Q: The target is a histidine triad (HIT) protein from the Microgenomates group, with the sequence: MNDCIFCKIVRREIPSDIKKETHNFIVIADIKPSAKTHFLIVSKNHIADITSSTDNLLIEAKNIALKLQKELKLDEFQFRVNWGKLLEVNHLHFHFMANFN

The starting minibinder is: QEREYSPAQRSTTQNYLAYVQEALRAMKARRRAAARSSSGSGAELAAMDRRIARYRRLAREFREQLRRMEEQARRRRQQQQ

Backbone model:
Amino acid sequence: MNDCIFCKIVRREIPSDIKKETHNFIVIADIKPSAKTHFLIVSKNHIADITSSTDNLLIEAKNIALKLQKELKLDEFQFRVNWGKLLEVNHLHFHFMANFN
Amino acid sequence: QEREYSPAQRSTTQNYLAYVQEALRAMKARRRAAARSSSGSGAELAAMDRRIARYRRLAREFREQLRRMEEQARRRRQQQQ
């Protein structure tokens, strides 16, 4: 969708620090991080939010988070999805956050 | 019924506008440096100019989105008595 920020990032129209790419997702650094480690797991396809997602997409996103924990050797993390008035962009994405101090 | 824009959406759009404006400043600086070089080709300078124009359009789009968010909020306040 032409107005969607995350669609533009997926199409490489906005410069982003892409950390990882899977079949249905890209992983980018949040430009305003809330923790020392703050990534966004963003769907490649424009899907409005978690209520429009499929089980397979949710499993893939969770597996990405688990792989990030292992690669970064973290002893804690949050894996979060926002909905409603908390949703930052109307495009399915998950927050991966760690090292809050 | 019209989709409601949230403070989270406005804040995120503002952050990406600032991010694009920063990238645009850097590209303009590189373009000016390339114009001073005797070895810069016309094709390379034209490619830089096209990228600069693309980022200017992105900035305009984000500003327009922010204006729409403000306009919608104003209309809702007016409809509340």
């Amino acid at each position: 969708m032409n107005d969607c920020i995350f669609c533009k990032i997926v199409r490489r129209e906005i410069p982003s620090d892409i950390k990882k790419e899977t079949h249905n997702f890209i992983v980018i650094a949040d430009i305003k991080p809330s923790a020392k480690t703050h990534f966004l797991i963003v769907s490649k396809n424009h899907i409005a939010d978690i209520t429009s997602s499929t089980d397979n997409l949710l499993i893939e996103a969770k597996n990405i988070a688990l792989k990030l924990q292992k690669e970064l050797k973290l002893d804690e993390f949050q894996f979060r999805v926002n909905w409603g008035k908390l949703l930052e962009v109307n495009h399915l994405h998950f927050h991966f956050m760690a090292n809050f101090n | 019924q019209e989709r409601e824009y949230s403070p989270a959406q406005r804040s995120t759009t503002q952050n990406y506008l600032a991010y694009v404006q920063e990238a645009l400043r850097a590209m303009k600086a590189r373009r000016r440096a390339a114009a001073r070089s005797s070895s810069g080709s016309g094709a390379e300078l034209a490619a830089m100019d096209r990228r600069i124009a693309r980022y200017r359009r992105l900035a305009r789009e984000f500003r327009e989105q922010l204006r729409r968010m403000e306009e919608q909020a104003r209309r809702r306040r007016q409809q509340q008595q």

A: Every structure and binding outcome here is a computed prediction, and none is measured.

Q: Is the binder's T12→K variant predicted to bind worse than the starting design?

A: Yes, far worse. In the template, meaning the best design so far, binder T12 on helix 1 rests against target E88. The lysine variant cannot be placed reliably on the target. Despite its complementary charge, lysine may be too long for this spot.

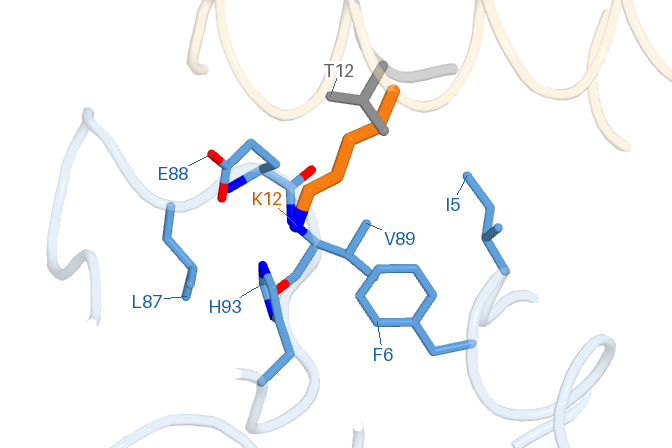
T12→K is overlaid on the template's pose near target L87, E88 and V89, with the old side chain gray, the new one orange and target residues blue. Each close-up shows one of several predicted models, with close polar atoms joined by dashes; the text counts only contacts that most of the models share.

Q: Should I expect F62→H to leave binding intact, or change it?

A: Expect a large change for the worse. Binder F62 on helix 2 lies against target I5 and I14, whereas the histidine variant has no dependable binding arrangement. A smaller, polar ring probably suits these isoleucines poorly.

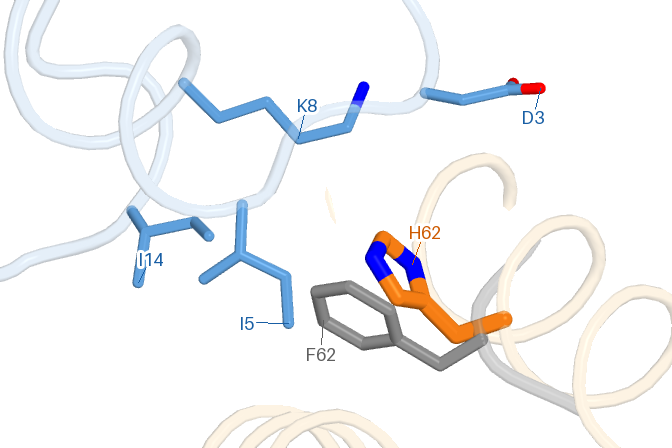
F62→H is overlaid on the template's pose near target I5, K8 and I14.

Q: Does A8→K help or hurt?

A: Neither, by prediction, so the template stays. Binder A8 on helix 1 only grazes the target loop from K85 to E88. Lysine reaches target E88, without evident benefit.

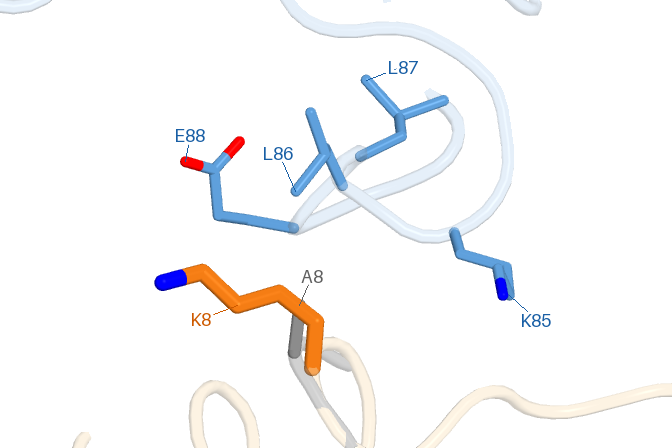
A8→K is shown beside target K85, L86, L87 and E88.

Q: Is Q9→E worse at binding than the template?

A: No, they're predicted to be comparable, and glutamine stays. Binder Q9 on helix 1 hydrogen-bonds to target N90, while glutamate leans on target E88. Binder S6 gains a hydrogen bond to the target's L87 backbone and binder A8 meets target L86, possibly compensating.

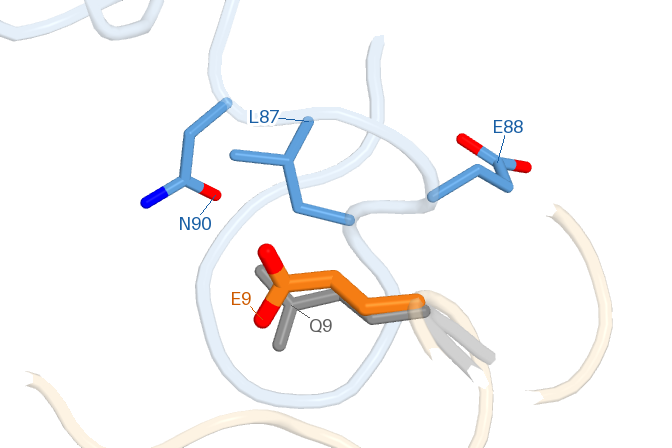
Q9→E is shown with target L87, E88 and N90.

Q: Would Q9→S leave binding intact, or change it?

A: Change it for the worse, in the model. Serine loses the hydrogen bond to target N90 and scarcely reaches target L87 and E88. Since glutamate is tolerated, side-chain length may matter more than that particular bond.

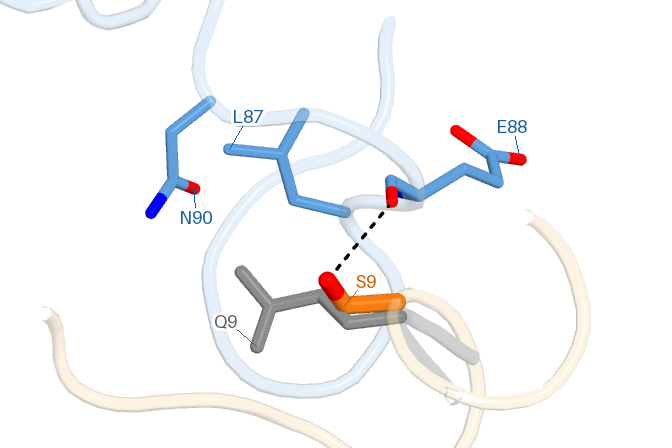
Q9→S is shown with target L87, E88 and N90.

Q: Does Y55→K help or hurt?

A: It hurts predicted binding. Binder Y55 on helix 2 sits against target P15, and so does lysine, so the contacts alone don't explain it. An aromatic face may cover proline's ring better than a flexible, charged chain.

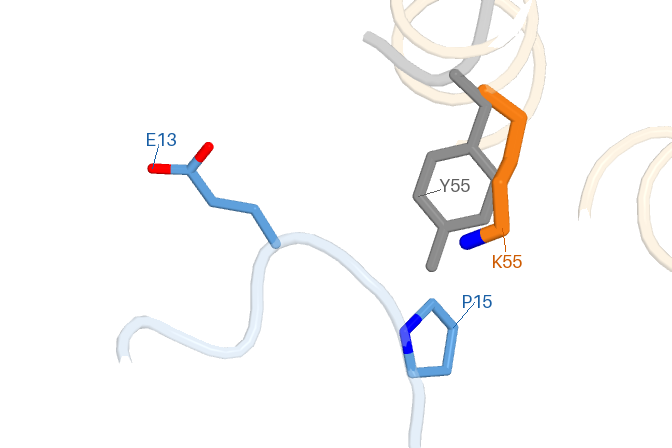
Y55→K appears beside target E13 and P15.

Q: Is the A8→W variant a weaker binder than the template?

A: Yes, it's predicted to be weaker. Where alanine skims the target loop, tryptophan presses against its L86 and E88, so added contact is no guarantee of improvement. Given that flexible lysine is tolerated, rigid bulk may be the difficulty.

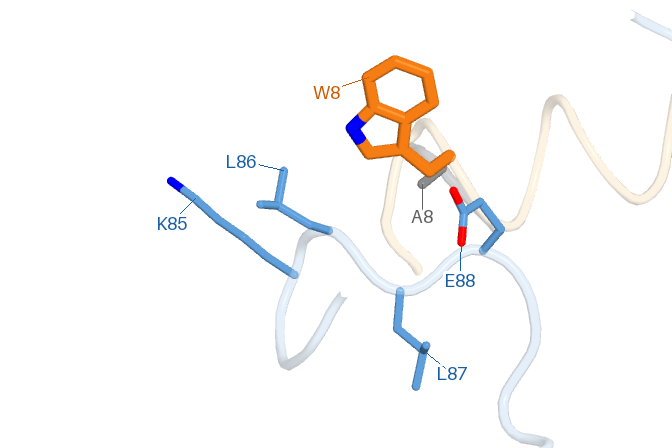
A8→W appears beside target K85, L86, L87 and E88.

Q: Should I expect F62→W to preserve binding, or change it?

A: Expect it to become far worse. The fit of binder F62 against target I5 and I14 gives way to a complex that cannot be modelled with confidence. With histidine also faring badly, this site seems to need both phenylalanine's size and its nonpolar character.

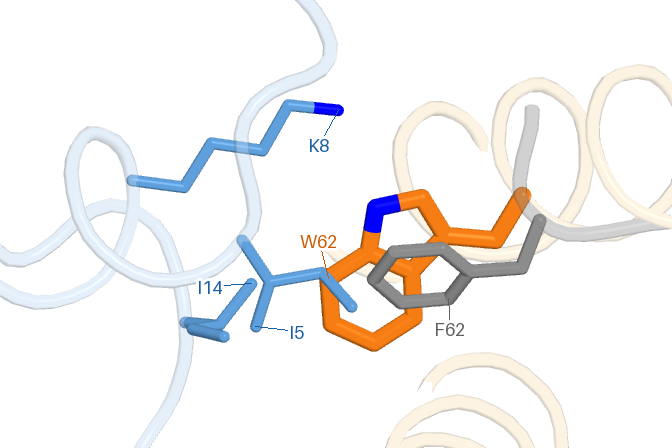
F62→W is shown with target I5, K8 and I14.

Q: Does T13→W help or hurt?

A: Neither, in the prediction, so threonine stays. Binder T13 on helix 1 just brushes target I5, while tryptophan contacts target D3 and I5. Binder F62 trades target I5 for K8, and target D3 loses its backbone hydrogen bond with binder Q65 and its salt bridge with binder R68. Gains and losses may cancel.

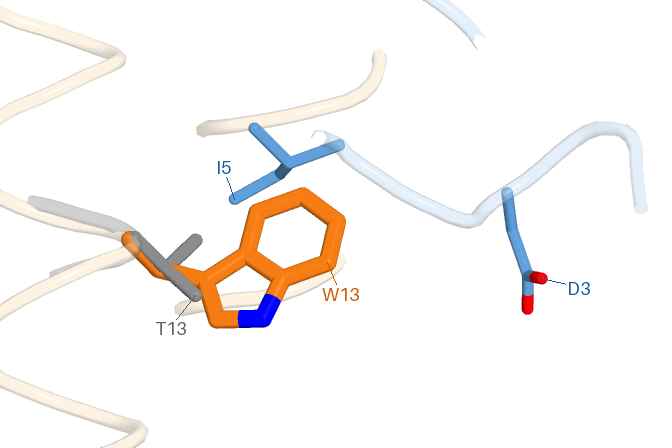
T13→W is shown near target D3 and I5.

Q: Does L58→F bind worse than the template?

A: Yes, its computed binding is worse. Binder L58 on helix 2 nestles against target K8 and I14. Phenylalanine keeps those and adds target E13, and binder A8 meets target L86, but binder Y19 stops resting against target P15. The larger ring may shift how the binder sits.

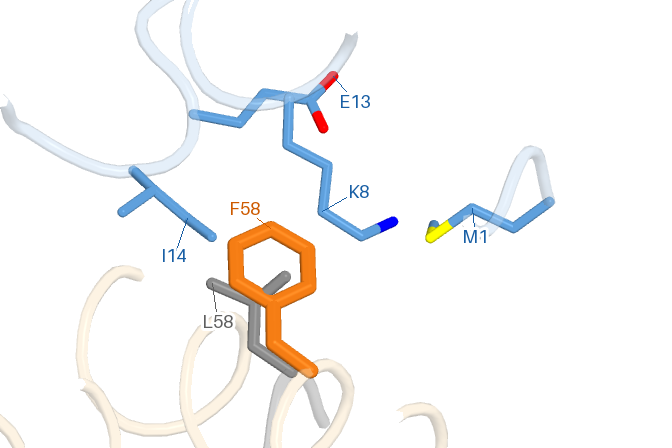
L58→F appears with target K8, E13 and I14.

Q: Would A8→P leave binding intact, or change it?

A: Predicted binding becomes far worse. Alanine lies lightly against the target's K85 to E88 loop, but the proline variant finds no convincing placement. Proline lacks a backbone amide hydrogen and restricts backbone geometry, so it may distort this early part of helix 1.

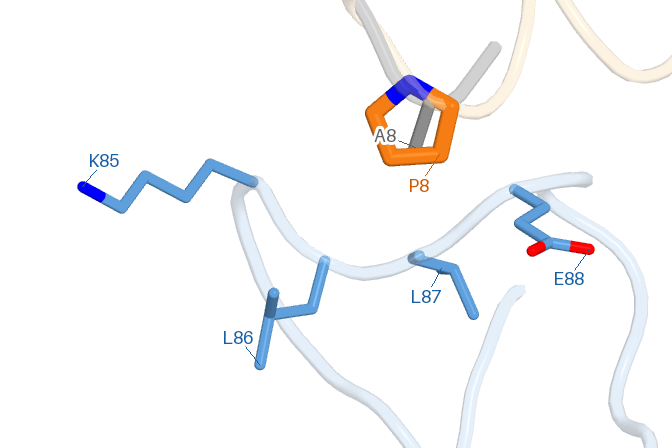
A8→P is shown near target K85, L86, L87 and E88.

Q: Does Y16→W help or hurt?

A: It hurts, according to the model. Binder Y16 on helix 1 contacts target I5, I9 and I31, as does tryptophan. Unchanged partners leave the cause unclear, though the larger ring may fit this hydrophobic patch less neatly.

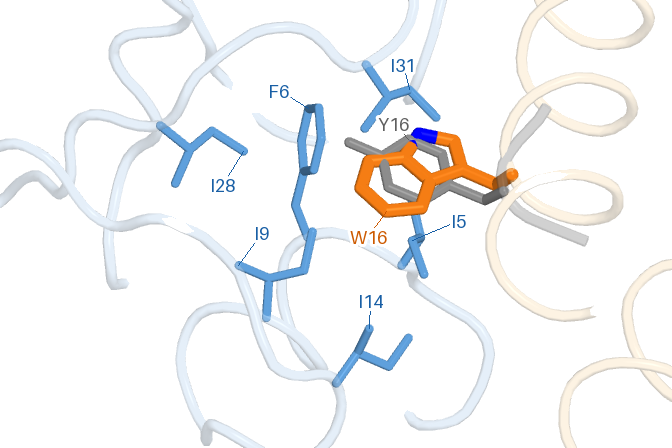
Y16→W is shown among target I5, F6, I9 and I31.

Q: Is E61→Q worse at binding than the template?

A: No, the predictions are comparable, and glutamate stays. Binder E61 on helix 2 forms a salt bridge with target K8. Glutamine hydrogen-bonds to the same lysine, and binder Q9 gains contact with target E88. A neutral polar partner appears sufficient here.

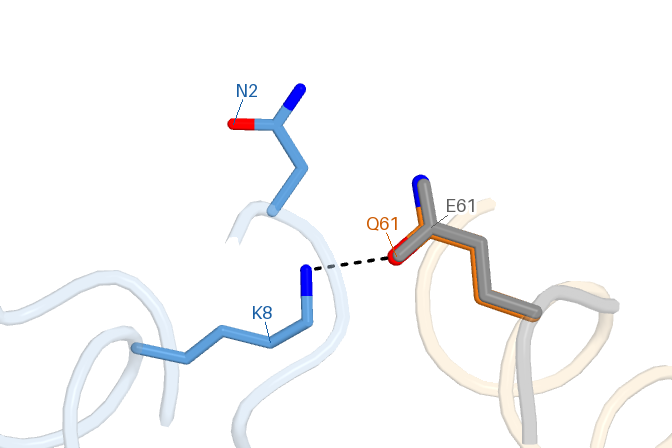
E61→Q appears beside target N2 and K8.

Q: Should I expect R3→H to leave binding intact, or change it?

A: Expect it to stay intact, with the template unchanged. Binder position 3 lies in a loop, where neither arginine nor histidine makes lasting contact with the target, which probably explains the indifference.

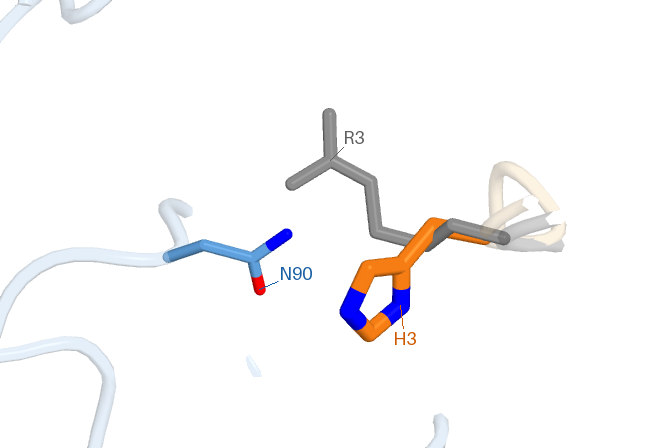
R3→H is shown with target N90.

Q: Does Y19→H help or hurt?

A: It helps predicted binding, and this variant becomes the template. Binder Y19 on helix 1 lies against target I14, P15 and I31 and hydrogen-bonds to the P15 backbone. Histidine keeps that bond and the I31 contact while shedding the rest. The smaller ring may make the bond with less crowding, though the contacts don't establish that.

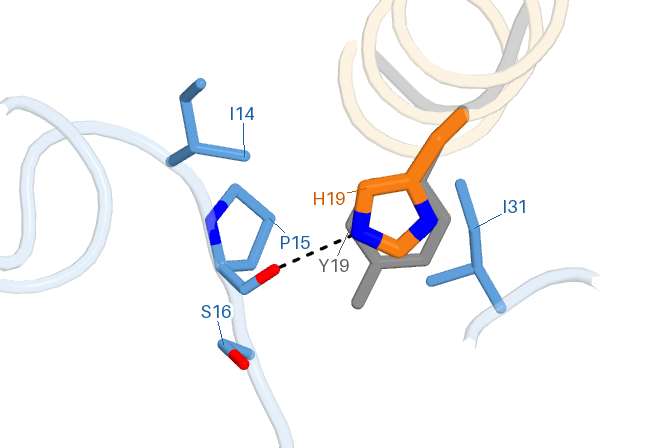
Y19→H is shown with target I14, P15 and I31.

Q: Is A59→I, added to the H19 template, worse at binding?

A: No, it's predicted to be better, and it is carried forward too. Neither alanine nor isoleucine at this helix 2 position steadily touches the target, but binder R54 now meets target E13. The benefit is presumably indirect, perhaps through tighter packing within the binder.

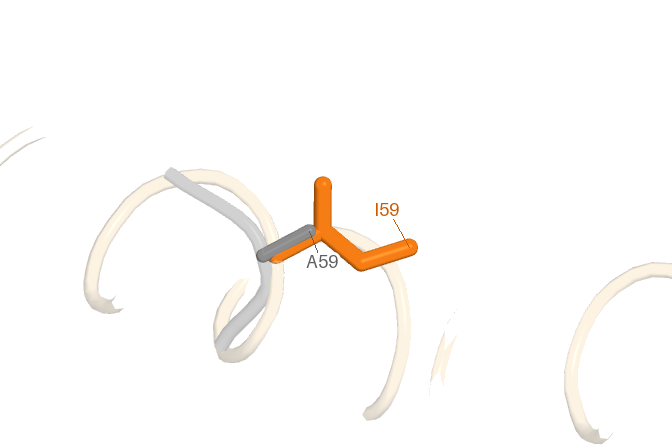
A59→I is shown with no target residue close enough to draw.

Q: Would R54→M leave binding intact, or change it?

A: Leave it intact, by prediction, so arginine stays. Both side chains on helix 2 rest against target E13, suggesting that the charge is dispensable. Binder R51 gains a hydrogen bond to the target's R12 backbone, while binder L58 loses contact with target I14.

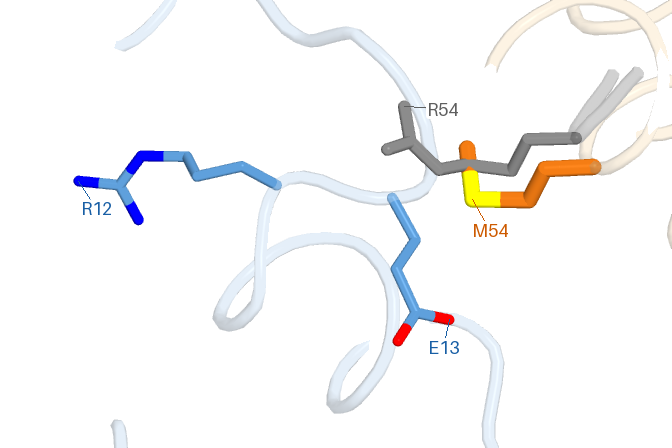
R54→M appears beside target R12 and E13.

Q: Which design ranks best across these trials?

A: The Y19→H/A59→I variant has a confidently modelled interface and is predicted to bind far better than the start. Its sequence is: QEREYSPAQRSTTQNYLAHVQEALRAMKARRRAAARSSSGSGAELAAMDRRIARYRRLIREFREQLRRMEEQARRRRQQQQ

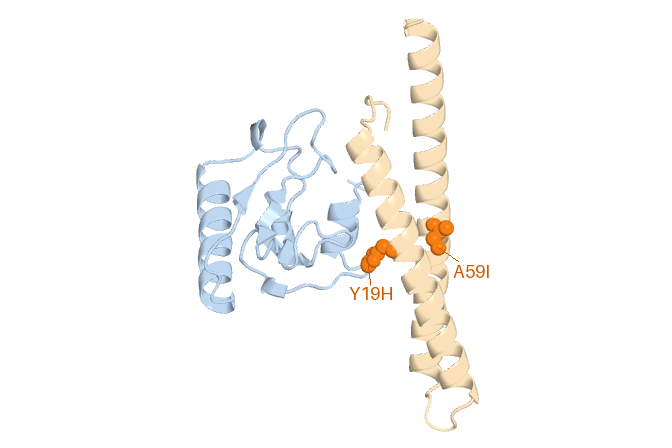
The whole complex shows the target in pale blue and the binder in pale orange, with the Y19→H/A59→I side chains as orange spheres.

Q: What does this target want from a binder?

A: The predictions favor closely sized side chains over its hydrophobic patch: binder Y16 against target I5, F6, I9 and I31, binder F62 against target I5 and I14, and binder L58 against target K8 and I14. At target P15, they favor binder Y55 for packing and H19 for the backbone hydrogen bond. Binder I59 is preferred to alanine, apparently as indirect support.

Along the target loop around E88 and N90, they favor a compact T12, glutamine or glutamate at binder position 9, and alanine or lysine at position 8. Opposite target K8, either glutamate or glutamine serves at binder position 61.

The substitutions they disfavor most are lysine at binder position 12, proline at 8, and histidine or tryptophan at 62. They also count against tryptophan at 8 or 16, phenylalanine at 58, serine at 9 and lysine at 55. Overall, predicted binding seems to depend more on fit than on added bulk.